Q: The target is bacterial holo-[acyl-carrier-protein] synthase: MILMDISDIFIGTDIVDVSRVKLSLEKQGKRFRDRIFSNAEQNYCDEKPLPEIHFSGKFAAKESIIKAIKSSGYKKVIPFNKIEIINSEFGAPNVLLDIDLLGDCKVSISHTNTHAIAMAIFISA

The starting design is an 87-residue minibinder: SPRDTPAGARNIFQRDFEAGMAELAALAGDSKSLHRAMRFLRQEYRRIKRFFSSIKEGDKASLGLANILASTLLAVLRKIIEKAKAQ

A model of the two together, with the target as the first chain:
């Protein structure tokens, strides 16, 4: 069990316009997809009736996670594709970090047809 | 109802956030870790407030998202207060 105190909790939020992500998907295609999202994430989003909403949700989640981790004093660049948001069978997002960092990260995601939001909590070790 | 407008919802969020922060401040004393947490909470609070201010009257969808963000931040603040009381 990590011995947690308040100095170990860091927060990040993000708000994303779905139309901007949709435009990036259309204009940049595979380049945008592969820079930001894993194959598993892309497959998950592509199976949805409106993929751009779900791409926007994962993008907002990754932005939120980066903000939370940077707030903890982590100084290295965090590529988006080193953060993976994998959904459970009930749709809950789980965060996988492929970076040199000890801690636990949780994220919540919500969206409409026009906006996606996310909030991340990073609990450092 | 005040909650049905972006300005009203923002004002309620501000009142609730300020009340929680006052409670946390009373618990914080000279604790550097709690004051650091308070700074991060204020950063996110300001971001959410700006989002409320960007919402046009009648945009119920955006107002719903803003209220979700606000409720989540207030829940995190409550958890920090409870942890501070336990220590």
């Amino acid at each position: 069990m990590i011995l947690m105190d308040i100095s170990d909790i860091f927060i990040g939020t993000d708000i994303v316009d779905v139309s901007r992500v949709k435009l990036s998907l259309e204009k940049q295609g595979k380049r945008f997809r592969d820079r930001i999202f894993s194959n598993a994430e892309q497959n998950y989003c592509d199976e949805k009736p409106l993929p751009e909403i779900h791409f926007s949700g994962k993008f907002a989640a990754k932005e939120s996670i980066i903000k939370a981790i940077k707030s903890s004093g982590y100084k290295k660049v965090i590529p988006f594709n080193k953060i993976e948001i994998i959904n459970s069978e009930f749709g809950a997002p789980n965060v996988l970090l492929d970076i040199d960092l000890l801690g636990d990260c949780k994220v919540s995601i919500s969206h409409t047809n026009t906006h996606a939001i996310a909030m991340a909590i990073f609990i450092s070790a | 109802s005040p909650r049905d407008t972006p300005a009203g919802a923002r004002n309620i969020f501000q009142r609730d956030f300020e009340a929680g922060m006052a409670e946390l401040a009373a618990l914080a004393g000279d604790s550097k870790s709690l004051h650091r947490a308070m700074r991060f909470l204020r950063q996110e609070y300001r971001r959410i407030k700006r989002f409320f201010s960007s919402i046009k009257e009648g945009d119920k969808a955006s107002l719903g998202l803003a209220n979700i963000l606000a409720s989540t931040l207030l829940a995190v603040l409550r958890k920090i207060i409870e942890k501070a009381k336990a220590q």

Where do they meet?

A: The binder's second and third helices lie across target strands bearing Ile11, Thr13, Ile15, Ile117 and Met119, and reach nearby loops and a helix. All structures and outcomes here are computed predictions, untested by experiment. Each trial makes one substitution in the template, the best binder so far.

Q: What does histidine in place of Ile68 do to affinity?

A: It reduces predicted affinity. Ile68, on the third helix, rests against target Ile117, whereas the variant has no reliable placement. Histidine is probably too polar for that contact.

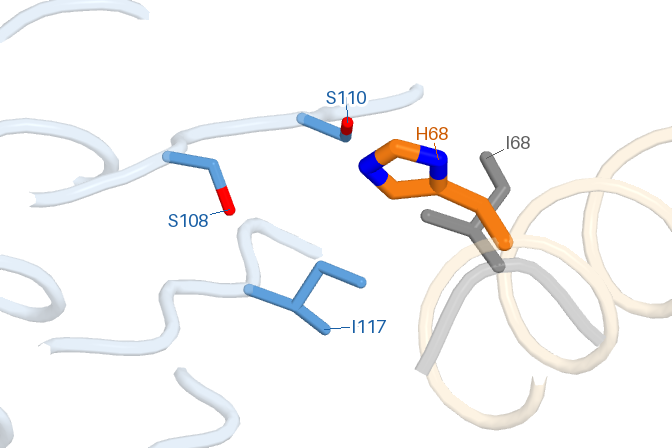
Histidine (orange) in place of Ile68 (gray), with target Ser108, Ser110 and Ile117 in blue. Throughout, dashed lines are the polar contacts of just the one model drawn; some don't hold up in repeat predictions, and the text doesn't count them.

Q: How does valine in place of Ser33 change binding?

A: It erodes predicted binding. Ser33, on the second helix, touches target Ser7, and with valine the binder's position becomes uncertain. A small polar residue may suit this loop better.

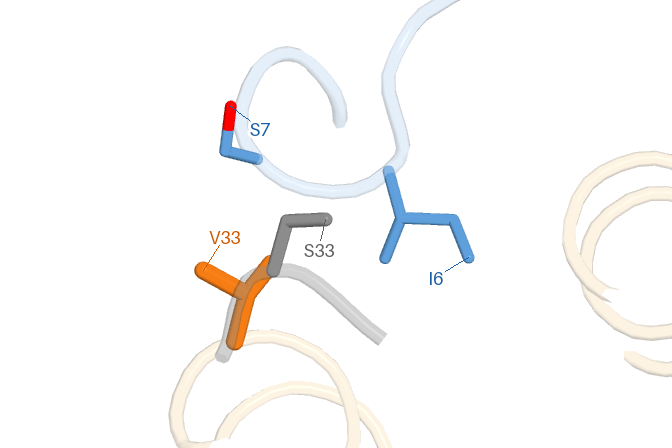
Valine in place of Ser33, with target Ile6 and Ser7.

Q: With glycine in place of Thr72, is the complex more or less stable?

A: Far more stable, as modelled, so this becomes the template. Thr72, on the third helix, presses on target Met119, while glycine only grazes it. Binder Leu73 now reaches target Ile11 and binder Lys83 forms a salt bridge with target Asp8, though some second-helix contacts disappear. Removing the side chain probably lets the third helix settle closer.

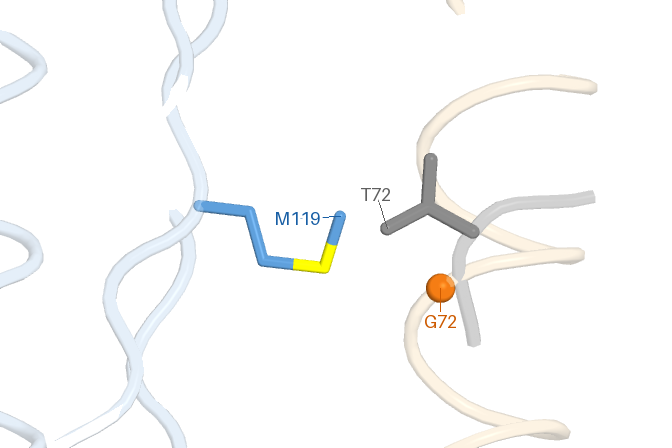
Glycine in place of Thr72, with target Met119.

Q: Alanine in place of Leu65: keep, cut or indifferent?

A: Cut; predicted binding worsens greatly. From the third helix, Leu65 nestles among target Ser110, His111, Thr112, His115 and Ile117. Alanine presumably cannot fill that space, and no dependable binding arrangement emerges.

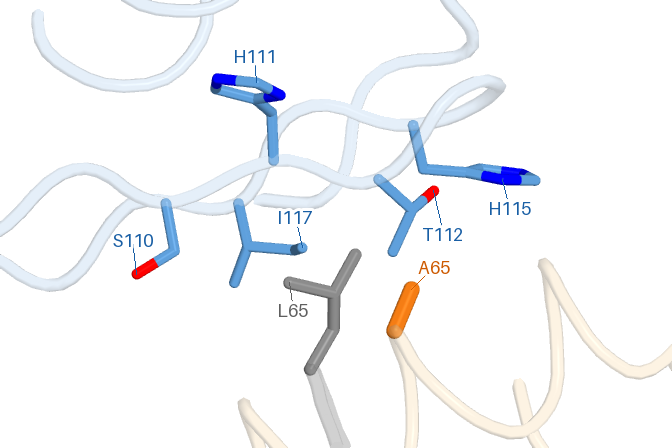
Alanine in place of Leu65, with target Ser110, His111, Thr112, His115 and Ile117.

Q: Would serine in place of Arg50 disrupt binding?

A: No, predicted binding looks undisturbed. Neither residue makes lasting contact with the target from this second-helix position. The template keeps arginine.

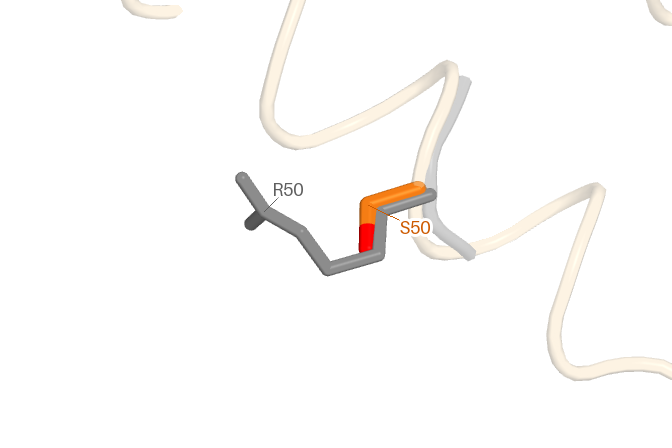
Serine in place of Arg50, with no target residue near enough to draw.

Q: Would proline in place of Ala61 compromise the binder's hold?

A: Yes, the predicted hold is much weaker. Ala61 sits against target Thr112, but the variant cannot be placed with confidence. Proline lacks a backbone amide hydrogen and may distort this part of the third helix.

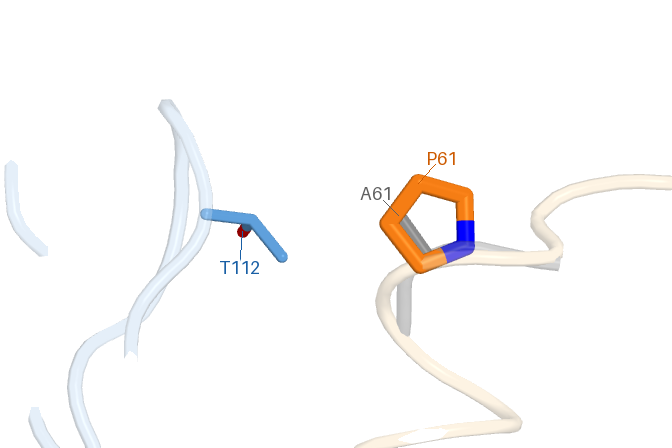
Proline in place of Ala61, overlaid on the template's pose, with target Thr112.

Q: What does valine in place of Ile68 do to affinity?

A: It lowers expected affinity. Valine still meets target Ile117, but binder Leu73 loses target Ile11 while binder Ile80 gains target Ile6. Taken with the histidine trial, this suggests that isoleucine's reach matters as well as its nonpolar character.

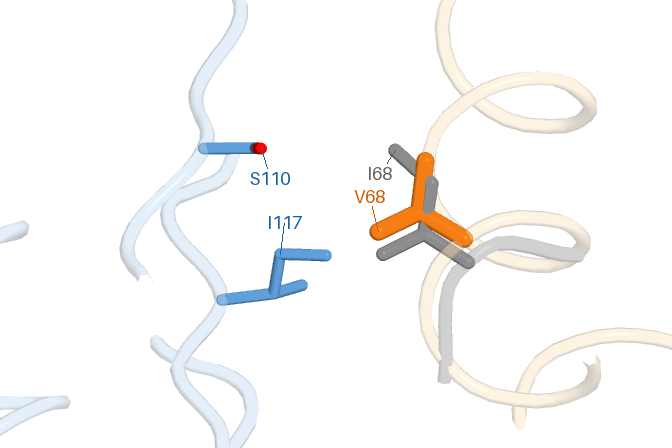
Valine in place of Ile68, with target Ser110 and Ile117.

Q: Briefly, how does leucine in place of Ile48 change binding?

A: It weakens modelled binding. Ile48, on the second helix, just brushes target Thr13. Leucine makes no consistent contact, although binder Arg47 gains a hydrogen bond to that threonine's backbone. These small changes do not clearly explain the decline.

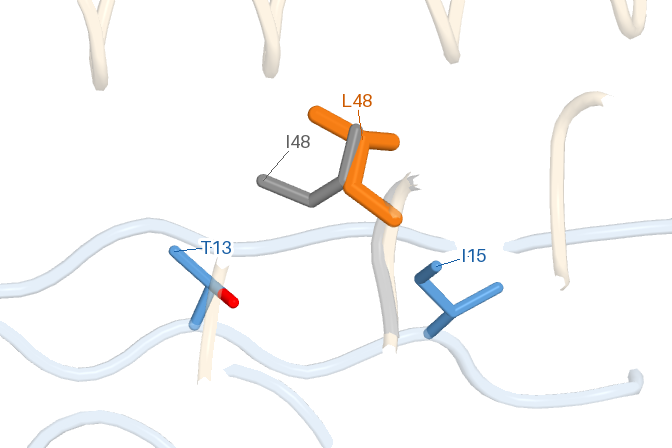
Leucine in place of Ile48, with target Thr13 and Ile15.

Q: Would proline in place of Leu69 make the complex more or less stable?

A: Much less stable, by prediction. Leu69 covers target Thr13, Ile15 and Ile117, and the variant finds no convincing fit. Proline likely both removes that packing and kinks the third helix.

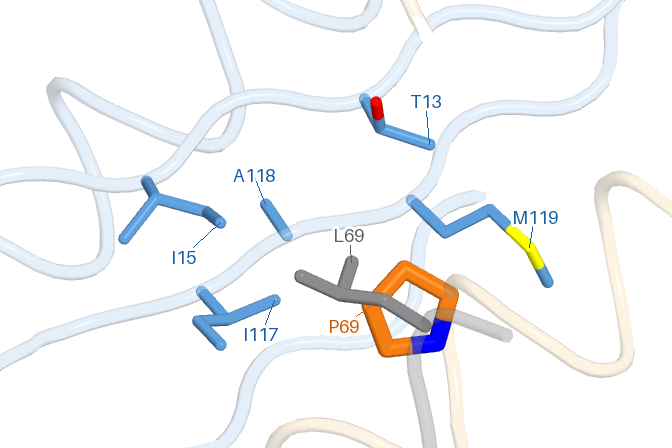
Proline in place of Leu69, with target Thr13, Ile15, Ile117, Ala118 and Met119.

Q: What is the call on valine in place of Glu44?

A: Cut; computed binding is far worse. From the second helix, Glu44 lies against target Gly12 and hydrogen-bonds to the backbone and side chain of target Thr13. Valine's side chain cannot form those bonds, which may be why the binder's placement becomes unreliable.

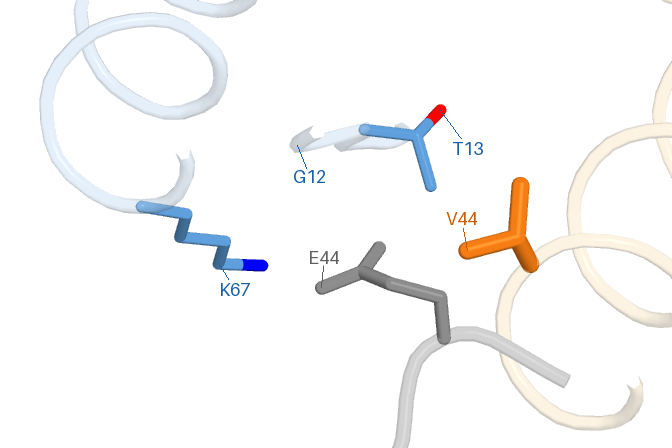
Valine in place of Glu44, with target Gly12, Thr13 and Lys67.

Q: Would threonine in place of Arg47 disrupt binding?

A: No, it enhances predicted binding and joins the template. Arg47, on the second helix, touches target Ile15 and forms a salt bridge with target Asp14, but also sits near the target's positive Lys67. Threonine merely skims that isoleucine. Relief from charge repulsion seems to outweigh the lost bridge.

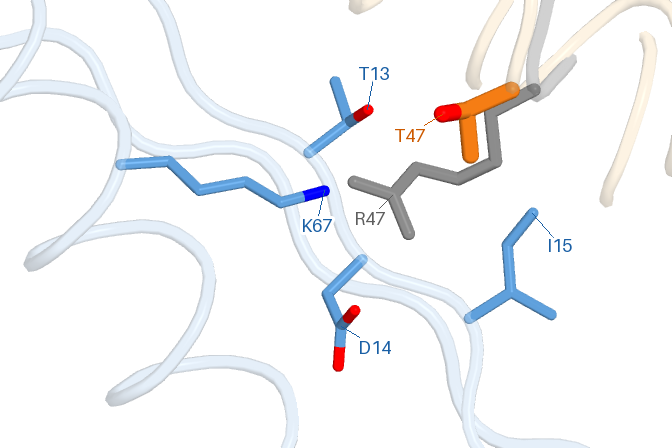
Threonine in place of Arg47, with target Thr13, Asp14, Ile15 and Lys67.

Q: Is tryptophan in place of Val76 likely to compromise the hold?

A: Yes, severely, according to the prediction. Val76, on the third helix, fits against target Ile11 and Ile121. Tryptophan trades the latter for target Ile9, and the binder shifts. The large ring probably crowds a closely fitted surface.

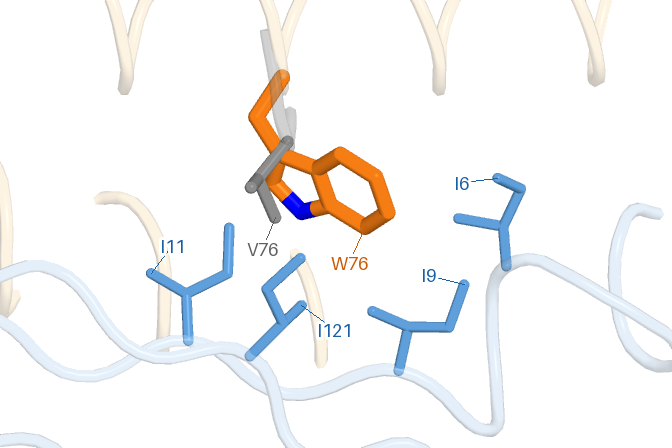
Tryptophan in place of Val76, with target Ile6, Ile9, Ile11 and Ile121.

Q: What does asparagine in place of Phe40 do to affinity?

A: It raises predicted affinity greatly and is carried into the template. Phe40, on the second helix, simply leans on target Ser71. Asparagine hydrogen-bonds to that serine and to the backbone of target Ile11, and touches target Phe10. Binder Arg36 and Glu44 gain contacts with target Phe10 and Ile11 respectively, while binder Lys83 exchanges its salt bridge for a hydrogen bond to the backbone of target Ser7. The small amide appears to satisfy polar groups that a phenyl ring cannot.

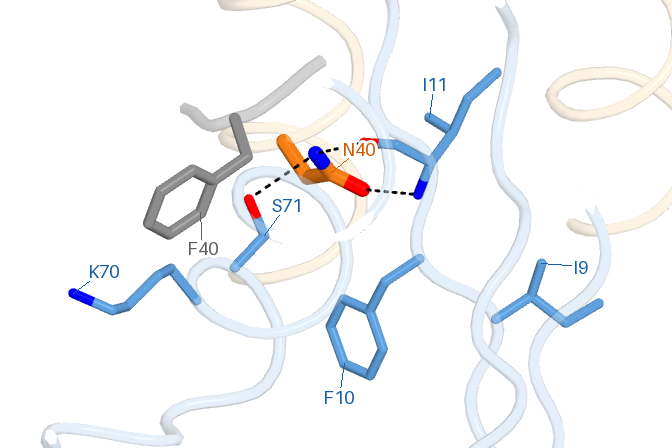
Asparagine in place of Phe40, with target Ile9, Phe10, Ile11, Lys70 and Ser71.

Q: How does alanine in place of Arg36 change binding?

A: It leaves predicted binding about as is, so the template stands. This second-helix position loses its contact with target Phe10, and binder Lys83 loses its bond to target Ser7. Neither interaction seems essential.

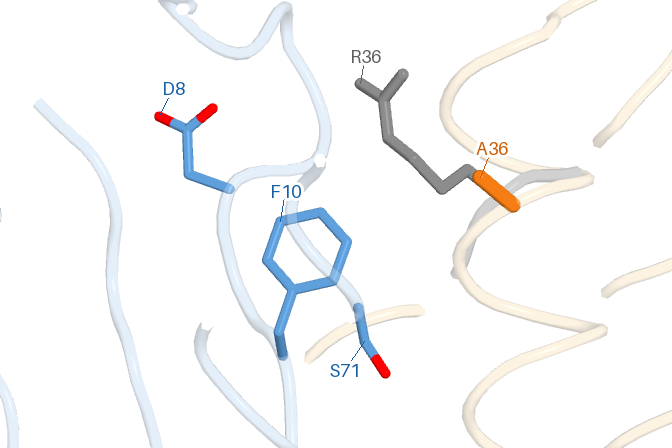
Alanine in place of Arg36, with target Asp8, Phe10 and Ser71.

Q: With leucine in place of Gln87, is the complex more or less stable?

A: About equally stable, as computed, and the template keeps glutamine. Either residue touches target Ile6 from the binder's tail. Binder Leu34 also gains that contact, while binder Lys83 loses its bond to target Ser7. Extra hydrophobicity here apparently adds little.

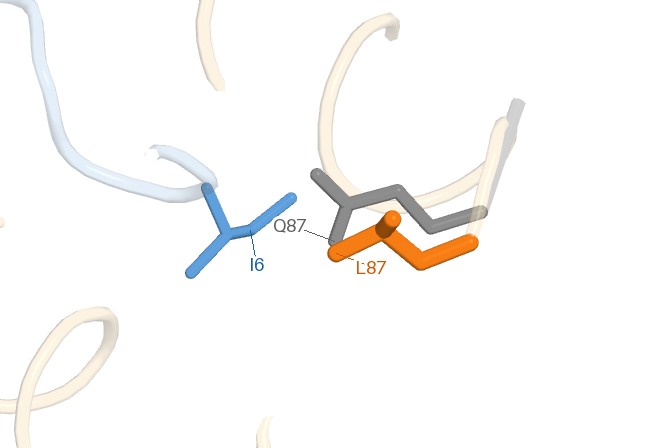
Leucine in place of Gln87, with target Ile6.

Q: Glutamine in place of Leu65: keep, cut or indifferent?

A: Cut; expected binding worsens sharply. Glutamine retains contact with target Thr112, His115 and Ile117 and adds a hydrogen bond to that histidine's backbone, but loses target Ser110 and His111. Together with the alanine trial, this suggests that the pocket needs nonpolar bulk.

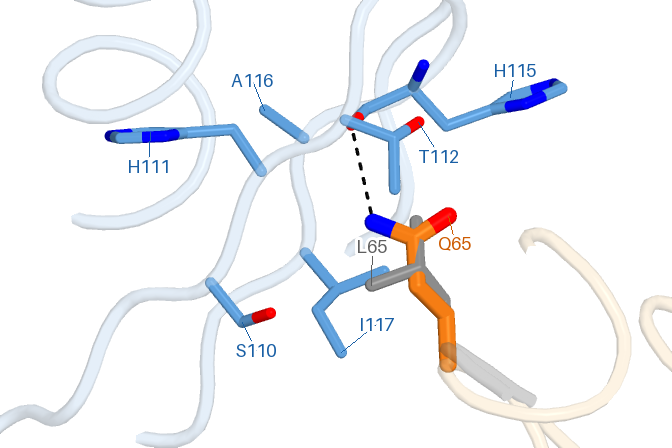
Glutamine in place of Leu65, with target Ser110, His111, Thr112, His115, Ala116 and Ile117.

Q: Which design ranks best overall?

A: The one with asparagine in place of Phe40, threonine in place of Arg47 and glycine in place of Thr72, which is predicted to bind far better than the start.

Its sequence is: SPRDTPAGARNIFQRDFEAGMAELAALAGDSKSLHRAMRNLRQEYRTIKRFFSSIKEGDKASLGLANILASGLLAVLRKIIEKAKAQ

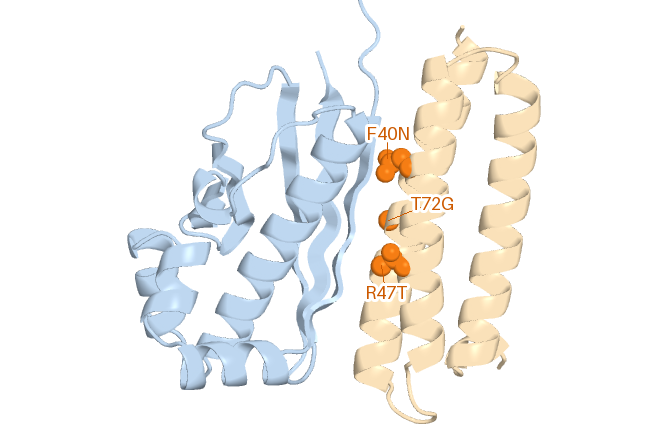
The final complex, with the target pale blue, the binder pale orange and side chains that differ from the start as orange spheres.

Q: What does this target want from a binder?

A: Along the binder's third helix, the predictions favor a close nonpolar fit: Leu65 in the pocket by target His111, Ile68 and Leu69 over target Ile117, and compact Val76 against target Ile11 and Ile121. They also favor small residues where room seems short, with Ala61 facing target Thr112 and Gly72 near target Met119.

On the second helix they favor polar side chains. Asn40 and Glu44 hydrogen-bond to the target's strand backbone, Glu44 also pairs with target Lys67 in the best design, and neutral Thr47 avoids placing positive charge near that lysine.

They disfavor proline in the third helix, a bulky ring at binder position 76, smaller or polar residues at 65 and 68, valine at 33 or 44, and leucine at 48. The substitutions tried at binder positions 36, 50 and 87 make little predicted difference.